The starting design is a 74-residue minibinder that lays the edge of its β-sheet against a bacterial enzyme, NADPH-dependent 7-cyano-7-deazaguanine reductase. All structures and outcomes here are model predictions, not experimental results.

Target sequence: MLKAEAFPAPEVTEVTLHATEFTSICPRTGQPDFGSVVIRYRPRRRCLESKALKYYLWSFRNEGAFCESLAARIADDIVFAVNPEWVRVEVHQNIRGGIAIVAAAERGKPQR

Starting binder: DDDDREVVVTLPLRDEDGDDYLLVVVFSARRDRYWAFLENPDGDAALLGVAPPNVDSPEDWARSVARDYGYRVQ

Co-folded model of the target and the binder:
Amino acid sequence: MLKAEAFPAPEVTEVTLHATEFTSICPRTGQPDFGSVVIRYRPRRRCLESKALKYYLWSFRNEGAFCESLAARIADDIVFAVNPEWVRVEVHQNIRGGIAIVAAAERGKPQR
Amino acid sequence: DDDDREVVVTLPLRDEDGDDYLLVVVFSARRDRYWAFLENPDGDAALLGVAPPNVDSPEDWARSVARDYGYRVQ
């Protein structure tokens, strides 16, 4: 992580963060669900630093929660933390039975 | 939003290049956790950490966050 990415650049319109190794606990089975999290946001005065985000997302690995609940919670936490102009959080998980789930939560009003 | 934040620690920091920053830890009663931000003199900020539940000393935790990122506490 470069130090310059800790603060918004004047011409940045959108930041995308890909957490490719995201784990939580399936509430039905108690087994780990594996997936990823994609966060897109437009910063105002605060930004997400990728190391901090990594540790934050790591905290969910022992949490029993559905994909939809995780997306909403992560979006709300980001709004609290960095007050972005807008944010979209996608949680991608493979669940047992061969079903893949993508749940999205948005806050603010992005242009498309 | 900002009404949900109580500043509980403020640490002046310096990086290896001699630039000054402020580490600000807030407590959110709604989220029941401490959140650490690095602020530059222009007022921009970056989230640097979220404490685990039940941290005993937010100041000690804040110092550990600063150390993890290579800052010197002044």
């Amino acid at each position: 992580m470069l130090k310059a990415e800790a603060f918004p650049a004047p011409e940045v319109t959108e930041v995308t963060l890909h957490a490719t190794e995201f784990t939580s606990i399936c509430p039905r089975t108690g087994q780990p669900d594996f997936g990823s999290v994609v966060i897109r946001y437009r910063p105002r005065r605060r930004c997400l630093e990728s190391k901090a985000l990594k540790y934050y997302l790591w905290s969910f690995r022992n949490e029993g929660a559905f994909c939809e609940s995780l997306a909403a919670r992560i979006a709300d936490d980001i709004v609290f933390a960095v007050n972005p102009e807008w944010v979209r959080v996608e949680v991608h998980q493979n669940i047992r039975g061969g079903i893949a789930i993508v749940a999205a939560a948005e806050r603010g009003k992005p242009q498309r | 939003d900002d009404d949900d934040r109580e500043v509980v620690v403020t640490l002046p920091l310096r990086d290896e290049d001699g630039d000054d920053y402020l580490l600000v830890v807030v407590f959110s009663a709604r989220r029941d956790r401490y959140w650490a931000f690095l602020e530059n003199p222009d007022g921009d900020a970056a989230l640097l950490g979220v404490a685990p539940p039940n941290v005993d000393s937010p100041e000690d935790w804040a110092r550990s966050v600063a150390r993890d990122y290579g800052y010197r506490v002044q």

I mark the enzyme's residues with "target"; all others belong to the binder. On strand 4, A45 and L47 make backbone hydrogen bonds to the loop carrying target R45 and C47, while D44 forms a salt bridge with target R45. On strand 3, W35 and F37 cover the helical patch around target F80 and A81. Farther out, D15 and D17 pair with target K3, and Y69 hydrogen-bonds to target E49.

## Trial 1

Once D1W, L38Y and G43D are introduced, the predicted binding becomes much weaker. No reliable complex emerges, so there are no new contacts to inspect. Neither D1, at the tip of the chain, nor L38, on strand 3, holds the target steadily in the parent sequence. G43 on strand 4 only grazes target R45. Glycine may allow a backbone shape that aspartate resists, but the contacts don't explain the loss.

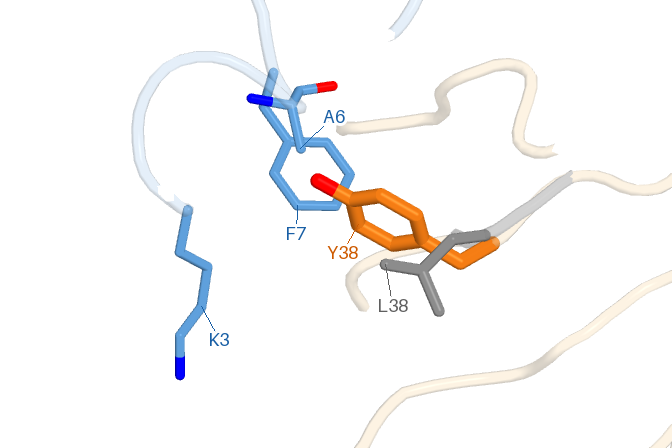
L38Y overlaid on the parent pose near target K3, A6 and F7, with the old side chain gray, the new one orange and target residues blue. The close-ups each come from a single predicted structure, whose polar contacts are dashed; the text goes by what most predictions agree on, which may be fewer bonds.

## Trial 2

R5A, W35R, L38P and E39R likely make the binder far looser than the parent sequence, and its placement becomes uncertain. R5, in a loop, normally hydrogen-bonds to the backbone of target F80 and A81, and W35 covers the same patch. Arginine is a poor substitute for that broad ring. L38 and E39 have no stable contacts, but proline could disrupt strand 3 itself.

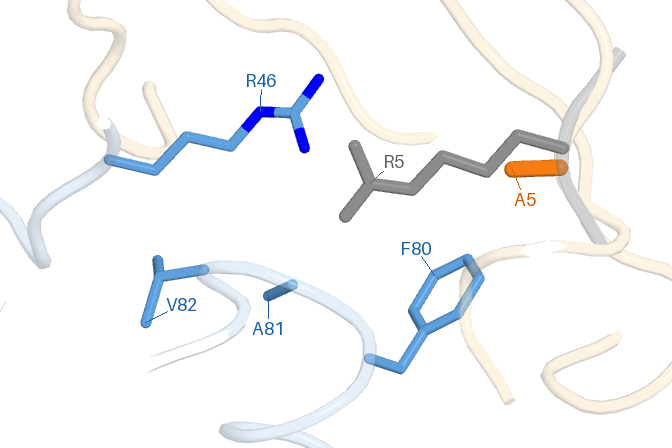
R5A overlaid on the parent pose beside target R46, F80 and A81.

## Trial 3

What D17S, L38Y, N40S and L47K do to predicted binding is reduce it sharply, leaving no dependable pose. Serine gives up the salt bridge from loop residue D17 to target K3. L47 normally rests against target L48, a greasy neighbor that probably suits lysine badly. The strand 3 changes affect little direct contact, as N40 only brushes target F7.

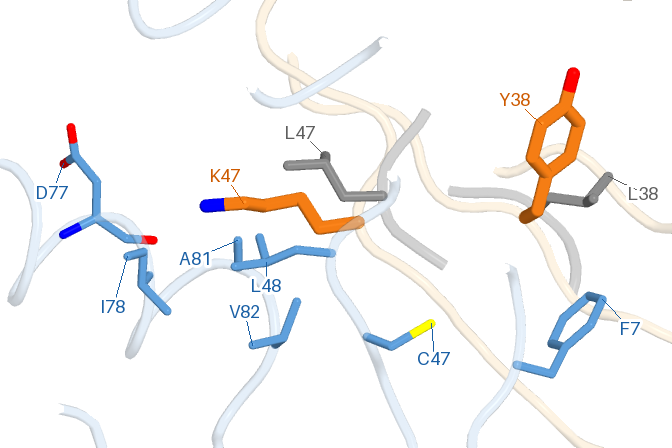
L47K and L38Y overlaid on the parent pose, with target F7, C47, L48 and A81.

## Trial 4

Predicted affinity for the F37K, N40L and A46Q variant goes far down. The model cannot place it with confidence. F37 lies against target R46 and A81, so lysine would trade a flat hydrophobic surface for a positive charge beside an arginine. Glutamine also adds polar bulk where A46 meets target A6. Either could outweigh altering the light contact at N40.

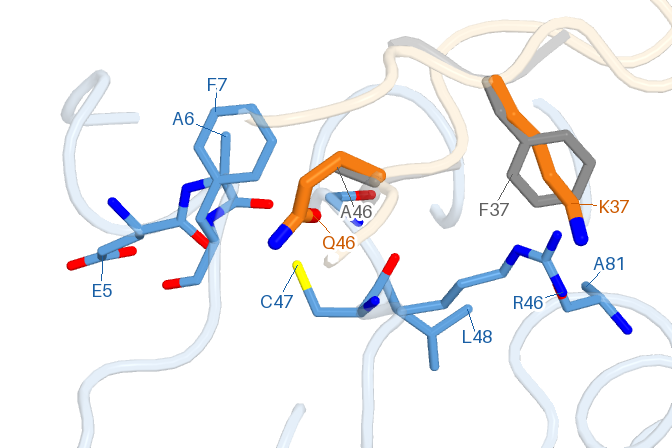
A46Q and F37K overlaid on the parent pose, with target A6, R46 and A81.

## Trial 5

The D4V, D42N and A45Y variant looks like a worse binder than the parent sequence in the prediction, with no trustworthy pose. The loop residues D4 and D42 normally contact target F80 and R45, the latter through a backbone bond that asparagine could also make. Tyrosine may be awkward where A45 nestles against target R46, though its effect isn't isolated.

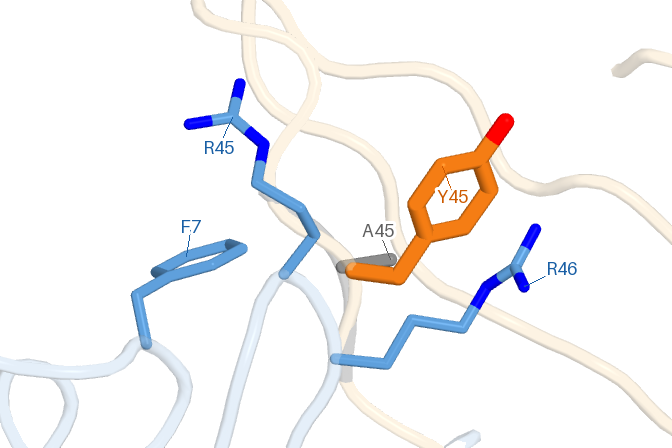
A45Y overlaid on the parent pose near target R45 and R46.

## Trial 6

With D1N, R5K, N40M and V50L introduced, the binder is predicted to be much weaker. No clear docking arrangement survives. Lysine keeps the charge of R5 but lacks its forked hydrogen-bonding head, which might matter at the backbone of target F80 and A81. The other positions offer few clues, with V50 on strand 4 only skimming target Y56.

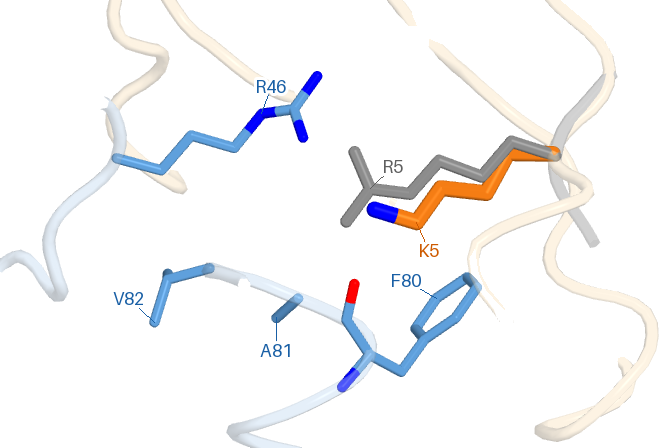
R5K overlaid on the parent pose beside target R46, F80 and A81.

## Trial 7

R5W, G43S, D44T and Y71I are expected to make the binder much looser, and the modelled pose is unreliable. D44 packs against target F7 and P8 while pairing with target R45, and neutral threonine cannot keep that salt bridge. The R5 head group and the flexibility of G43 go too. Loop residue Y71 has only a glancing contact with target K3 to lose.

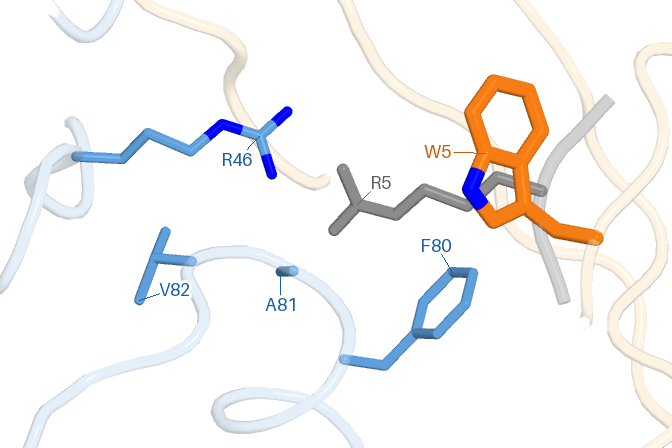
R5W with target R46, F80 and A81.

## Trial 8

What R5S, A45I and L48F do to predicted binding is essentially nothing, so the parent sequence stays. S5 hardly reaches target F80. I45 still leans on target R46, but the backbone bonds made by A45 disappear. On the same strand, F48 lies against target K3, A6 and F7, where leucine met target E49. R33 on strand 3 gains a hydrogen bond to target S59 and a salt bridge to target E63.

Gains plausibly offset losses here. The result also shows that R5 is not indispensable, so be wary of blaming it for the earlier drops.

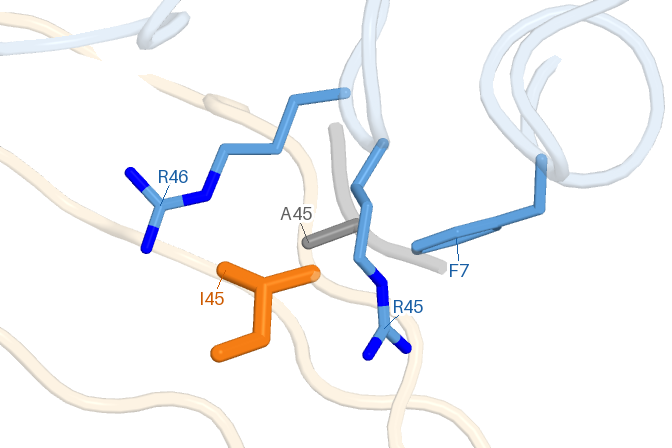
A45I near target F7, R45 and R46.

## Trial 9

Predicted affinity for the F27L, A46V and W61V variant goes up by a large margin, and it becomes the parent sequence. Where A46 touched target A6, V46 packs against target F7, C47 and E49. Valine favors β-strands and adds compact hydrophobic surface between the backbone anchors at 45 and 47, making it an attractive explanation.

The other changes could contribute by reshaping the binder, although L27 on strand 2 only grazes target F80 and V61 in the helix makes no lasting contact. Nearby, A29 gains packing against target F80, while R31 loses its salt bridge to target D77.

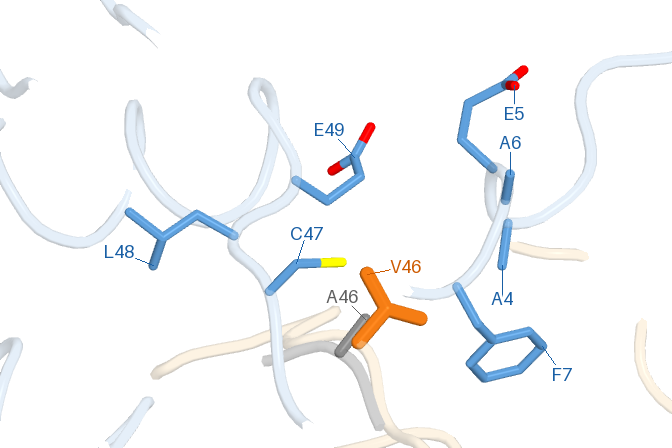
A46V among target A6, F7, C47 and E49.

## Trial 10

The D15E, L27I, R30H and L47Y variant looks like a far worse binder than the parent sequence, and the model finds no convincing pose. L47 now sits against target A52, where tyrosine may be too large. Histidine would probably give up the salt bridge from loop residue R30 to target D77. The other changes are conservative, though glutamate lengthens the strand 1 side chain paired with target K3.

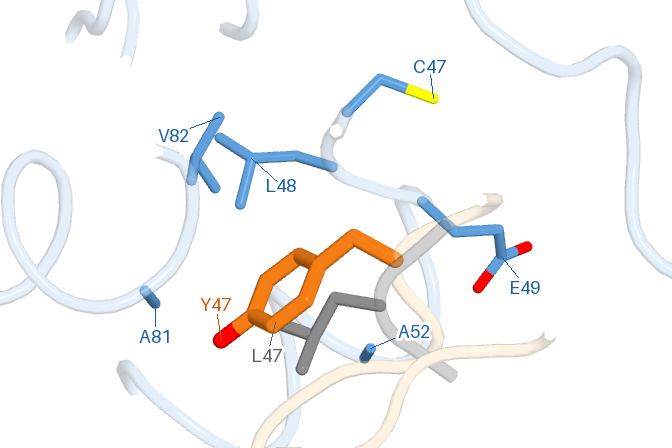
L47Y overlaid on the parent pose near target C47, L48 and A52.

## Trial 11

Once R33Y, F37A, D44S and L48K are introduced, the binder is predicted to be far weaker, with no settled position on the target. R33 normally lies along target Y56, hydrogen-bonds to target S59 and pairs with target D77, a combination tyrosine cannot reproduce. The ring of F37 and the charge of D44 also vanish, and lysine replaces the leucine against target A4 and E49. There are too many losses to pick one cause.

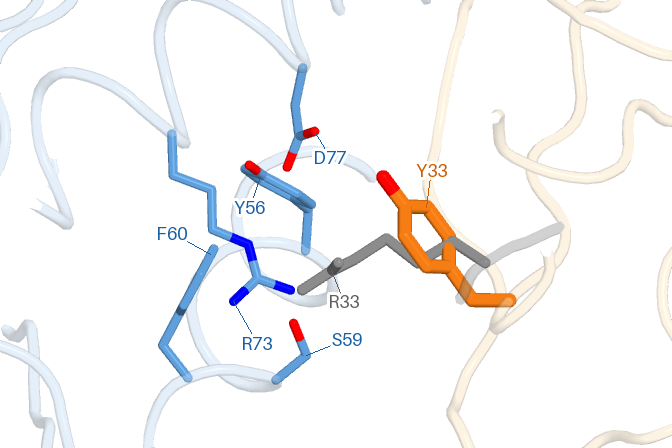
R33Y overlaid on the parent pose near target Y56, S59 and D77.

## Trial 12

R5Q, W35V and V46R likely leave the binder much looser than the parent sequence. Its predicted placement is again doubtful. Valine is probably too small to span target Y56, D77, F80 and A81 as W35 does. Arginine puts a long, charged chain where V46 fits against target F7 and C47, while glutamine alters the packing of R5 against target R46 and F80.

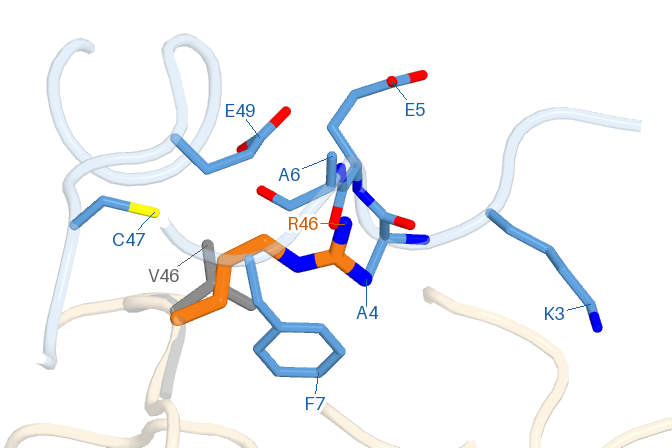
V46R overlaid on the parent pose near target F7, C47 and E49.

## Trial 13

The predicted effect of R33L, N40W, G43E and L47E is to reduce binding greatly, and no credible complex forms in the model. Leucine cannot make the polar contacts of R33, and glutamate would bring charge into the nonpolar spot against target A52. Tryptophan may crowd target F7, which N40 now packs against. Replacing G43 again accompanies a drop, though never on its own.

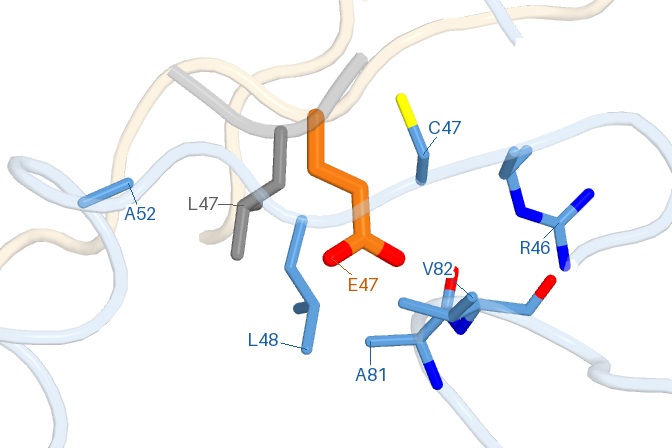
L47E overlaid on the parent pose near target C47, L48 and A52.

## Trial 14

Predicted affinity for the R5K, L27Q, A45K and Y69F variant falls steeply, with the pose left unresolved. Phenylalanine lacks the hydroxyl that links helix residue Y69 to target E49. Lysine at 45 would put a positive charge against target R46, close to which position 5 already carries one. Glutamine at 27 may also unsettle the binder's own packing.

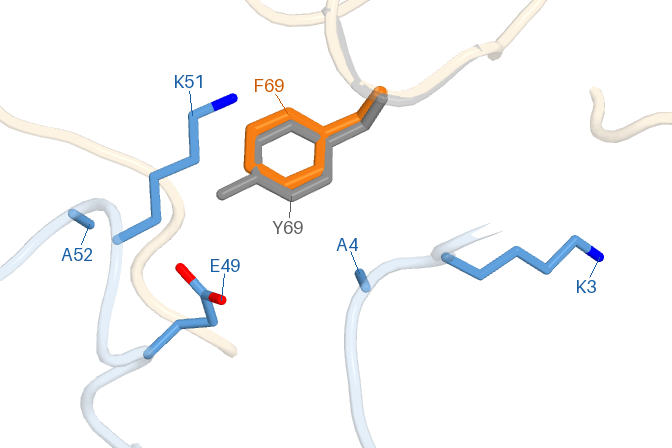
Y69F overlaid on the parent pose near target E49 and K51.

## Trial 15

The A45Q, G49A, P53A and A62G variant looks like a better binder in the prediction, and it becomes the parent sequence. Q45 keeps the backbone bonds to target R45 and C47 and the packing against target R46, then adds a hydrogen bond to that arginine. A neutral, flexible amide plausibly suits this spot better than the tyrosine, isoleucine or lysine tried before.

The credit remains shared, although A49 on strand 4 only brushes target A52, as glycine did, and positions 53 (loop) and 62 (helix) make no steady contact. Y69 loses its bond to target E49, so that bond appears dispensable.

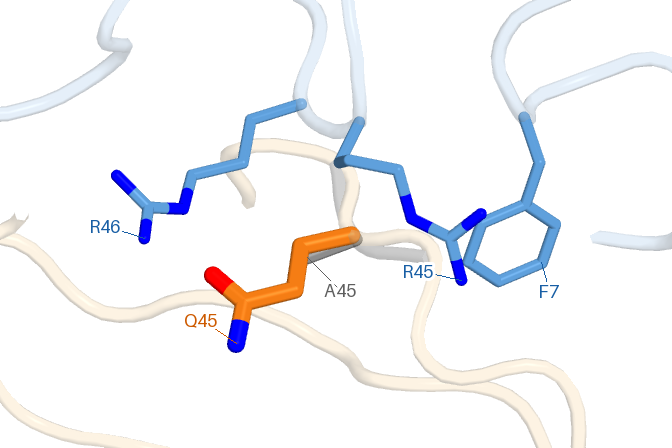
A45Q beside target R45 and R46.

## Trial 16

With E16M, S28W, N40G and V46I introduced, the modelled binder becomes much weaker. In the loops, W28 gains packing against target F80 and A81, while M16 largely lets go of target M1. G40 nearly loses target F7. I46 keeps target F7 and E49 but trades target C47 for target L2, which L48 and Y69 both release. The larger side chains may shift a close fit, and the added contacts evidently don't compensate.

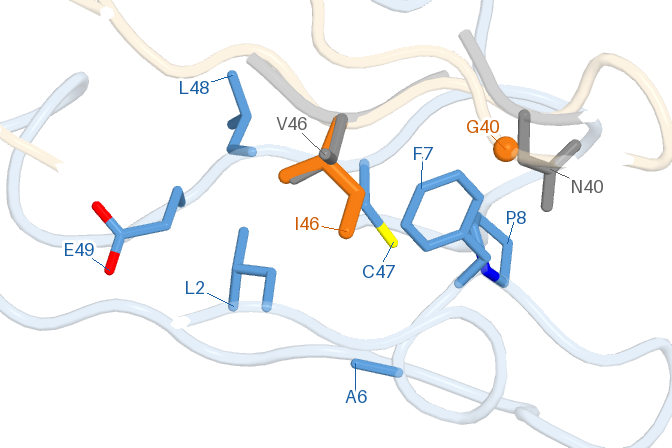
V46I and N40G near target L2, F7, C47 and E49.

## Trial 17

L23M, W35F and R67A likely make the binder far looser than the parent sequence, with no firm predicted pose. L23 on strand 2 and R67 in the helix have no stable target contacts, which points toward the loss of W35 against target Y56, D77 and A81. Even another aromatic ring may be too small, though effects on the fold can't be excluded.

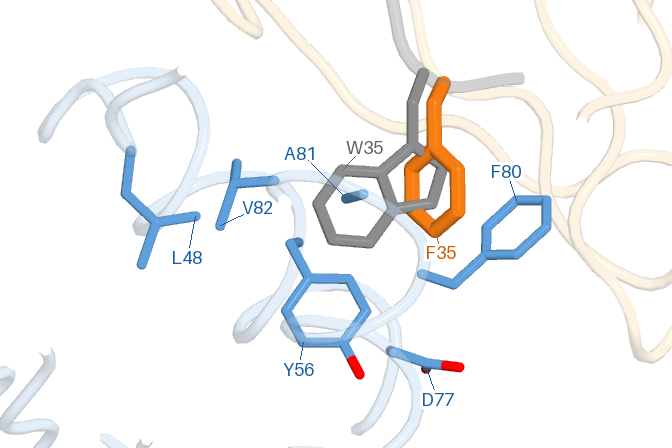
W35F near target Y56, D77 and A81.

## The resulting design

The best design comes from trial 15 and carries F27L, A45Q, A46V, G49A, P53A, W61V and A62G. It is predicted to bind far better than the start, with a confidently modelled interface.

Final binder: DDDDREVVVTLPLRDEDGDDYLLVVVLSARRDRYWAFLENPDGDQVLLAVAPANVDSPEDVGRSVARDYGYRVQ

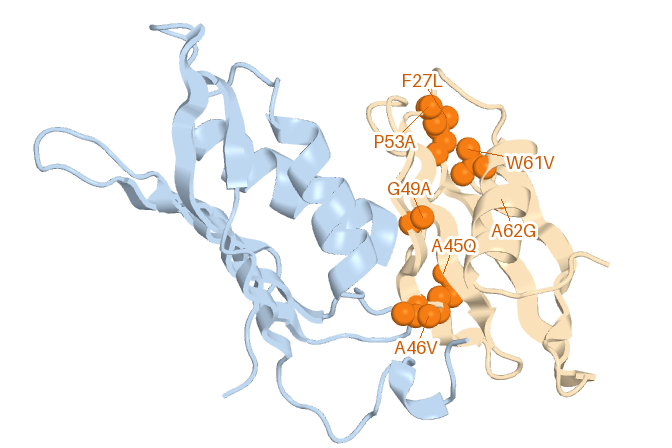
The final complex, with the target pale blue, the binder pale orange and the changed side chains as orange spheres.

## What this target wants

Since every trial combines changes, these preferences are inferences. The predictions favor an edge strand whose positions 45 and 47 pair with the backbone of target R45 and C47. Along it, they favor aspartate at 44 for target R45, glutamine at 45 for target R46, compact valine at 46 against target F7 and C47, and leucine at 47 against target L48 and A52.

On strand 3, they favor tryptophan at 35 across target Y56, D77 and A81, phenylalanine at 37 on target A81, arginine at 33 reaching target Y56 and S59, and asparagine at 40 against target F7. Positions 5 and 48 appear more negotiable.

The predictions argue against charged residues at 46 or 47, lysine beside target R46, smaller side chains at 35 or 37, and replacing G43 or D44. Extra bulk is best avoided where the edge strand already fits.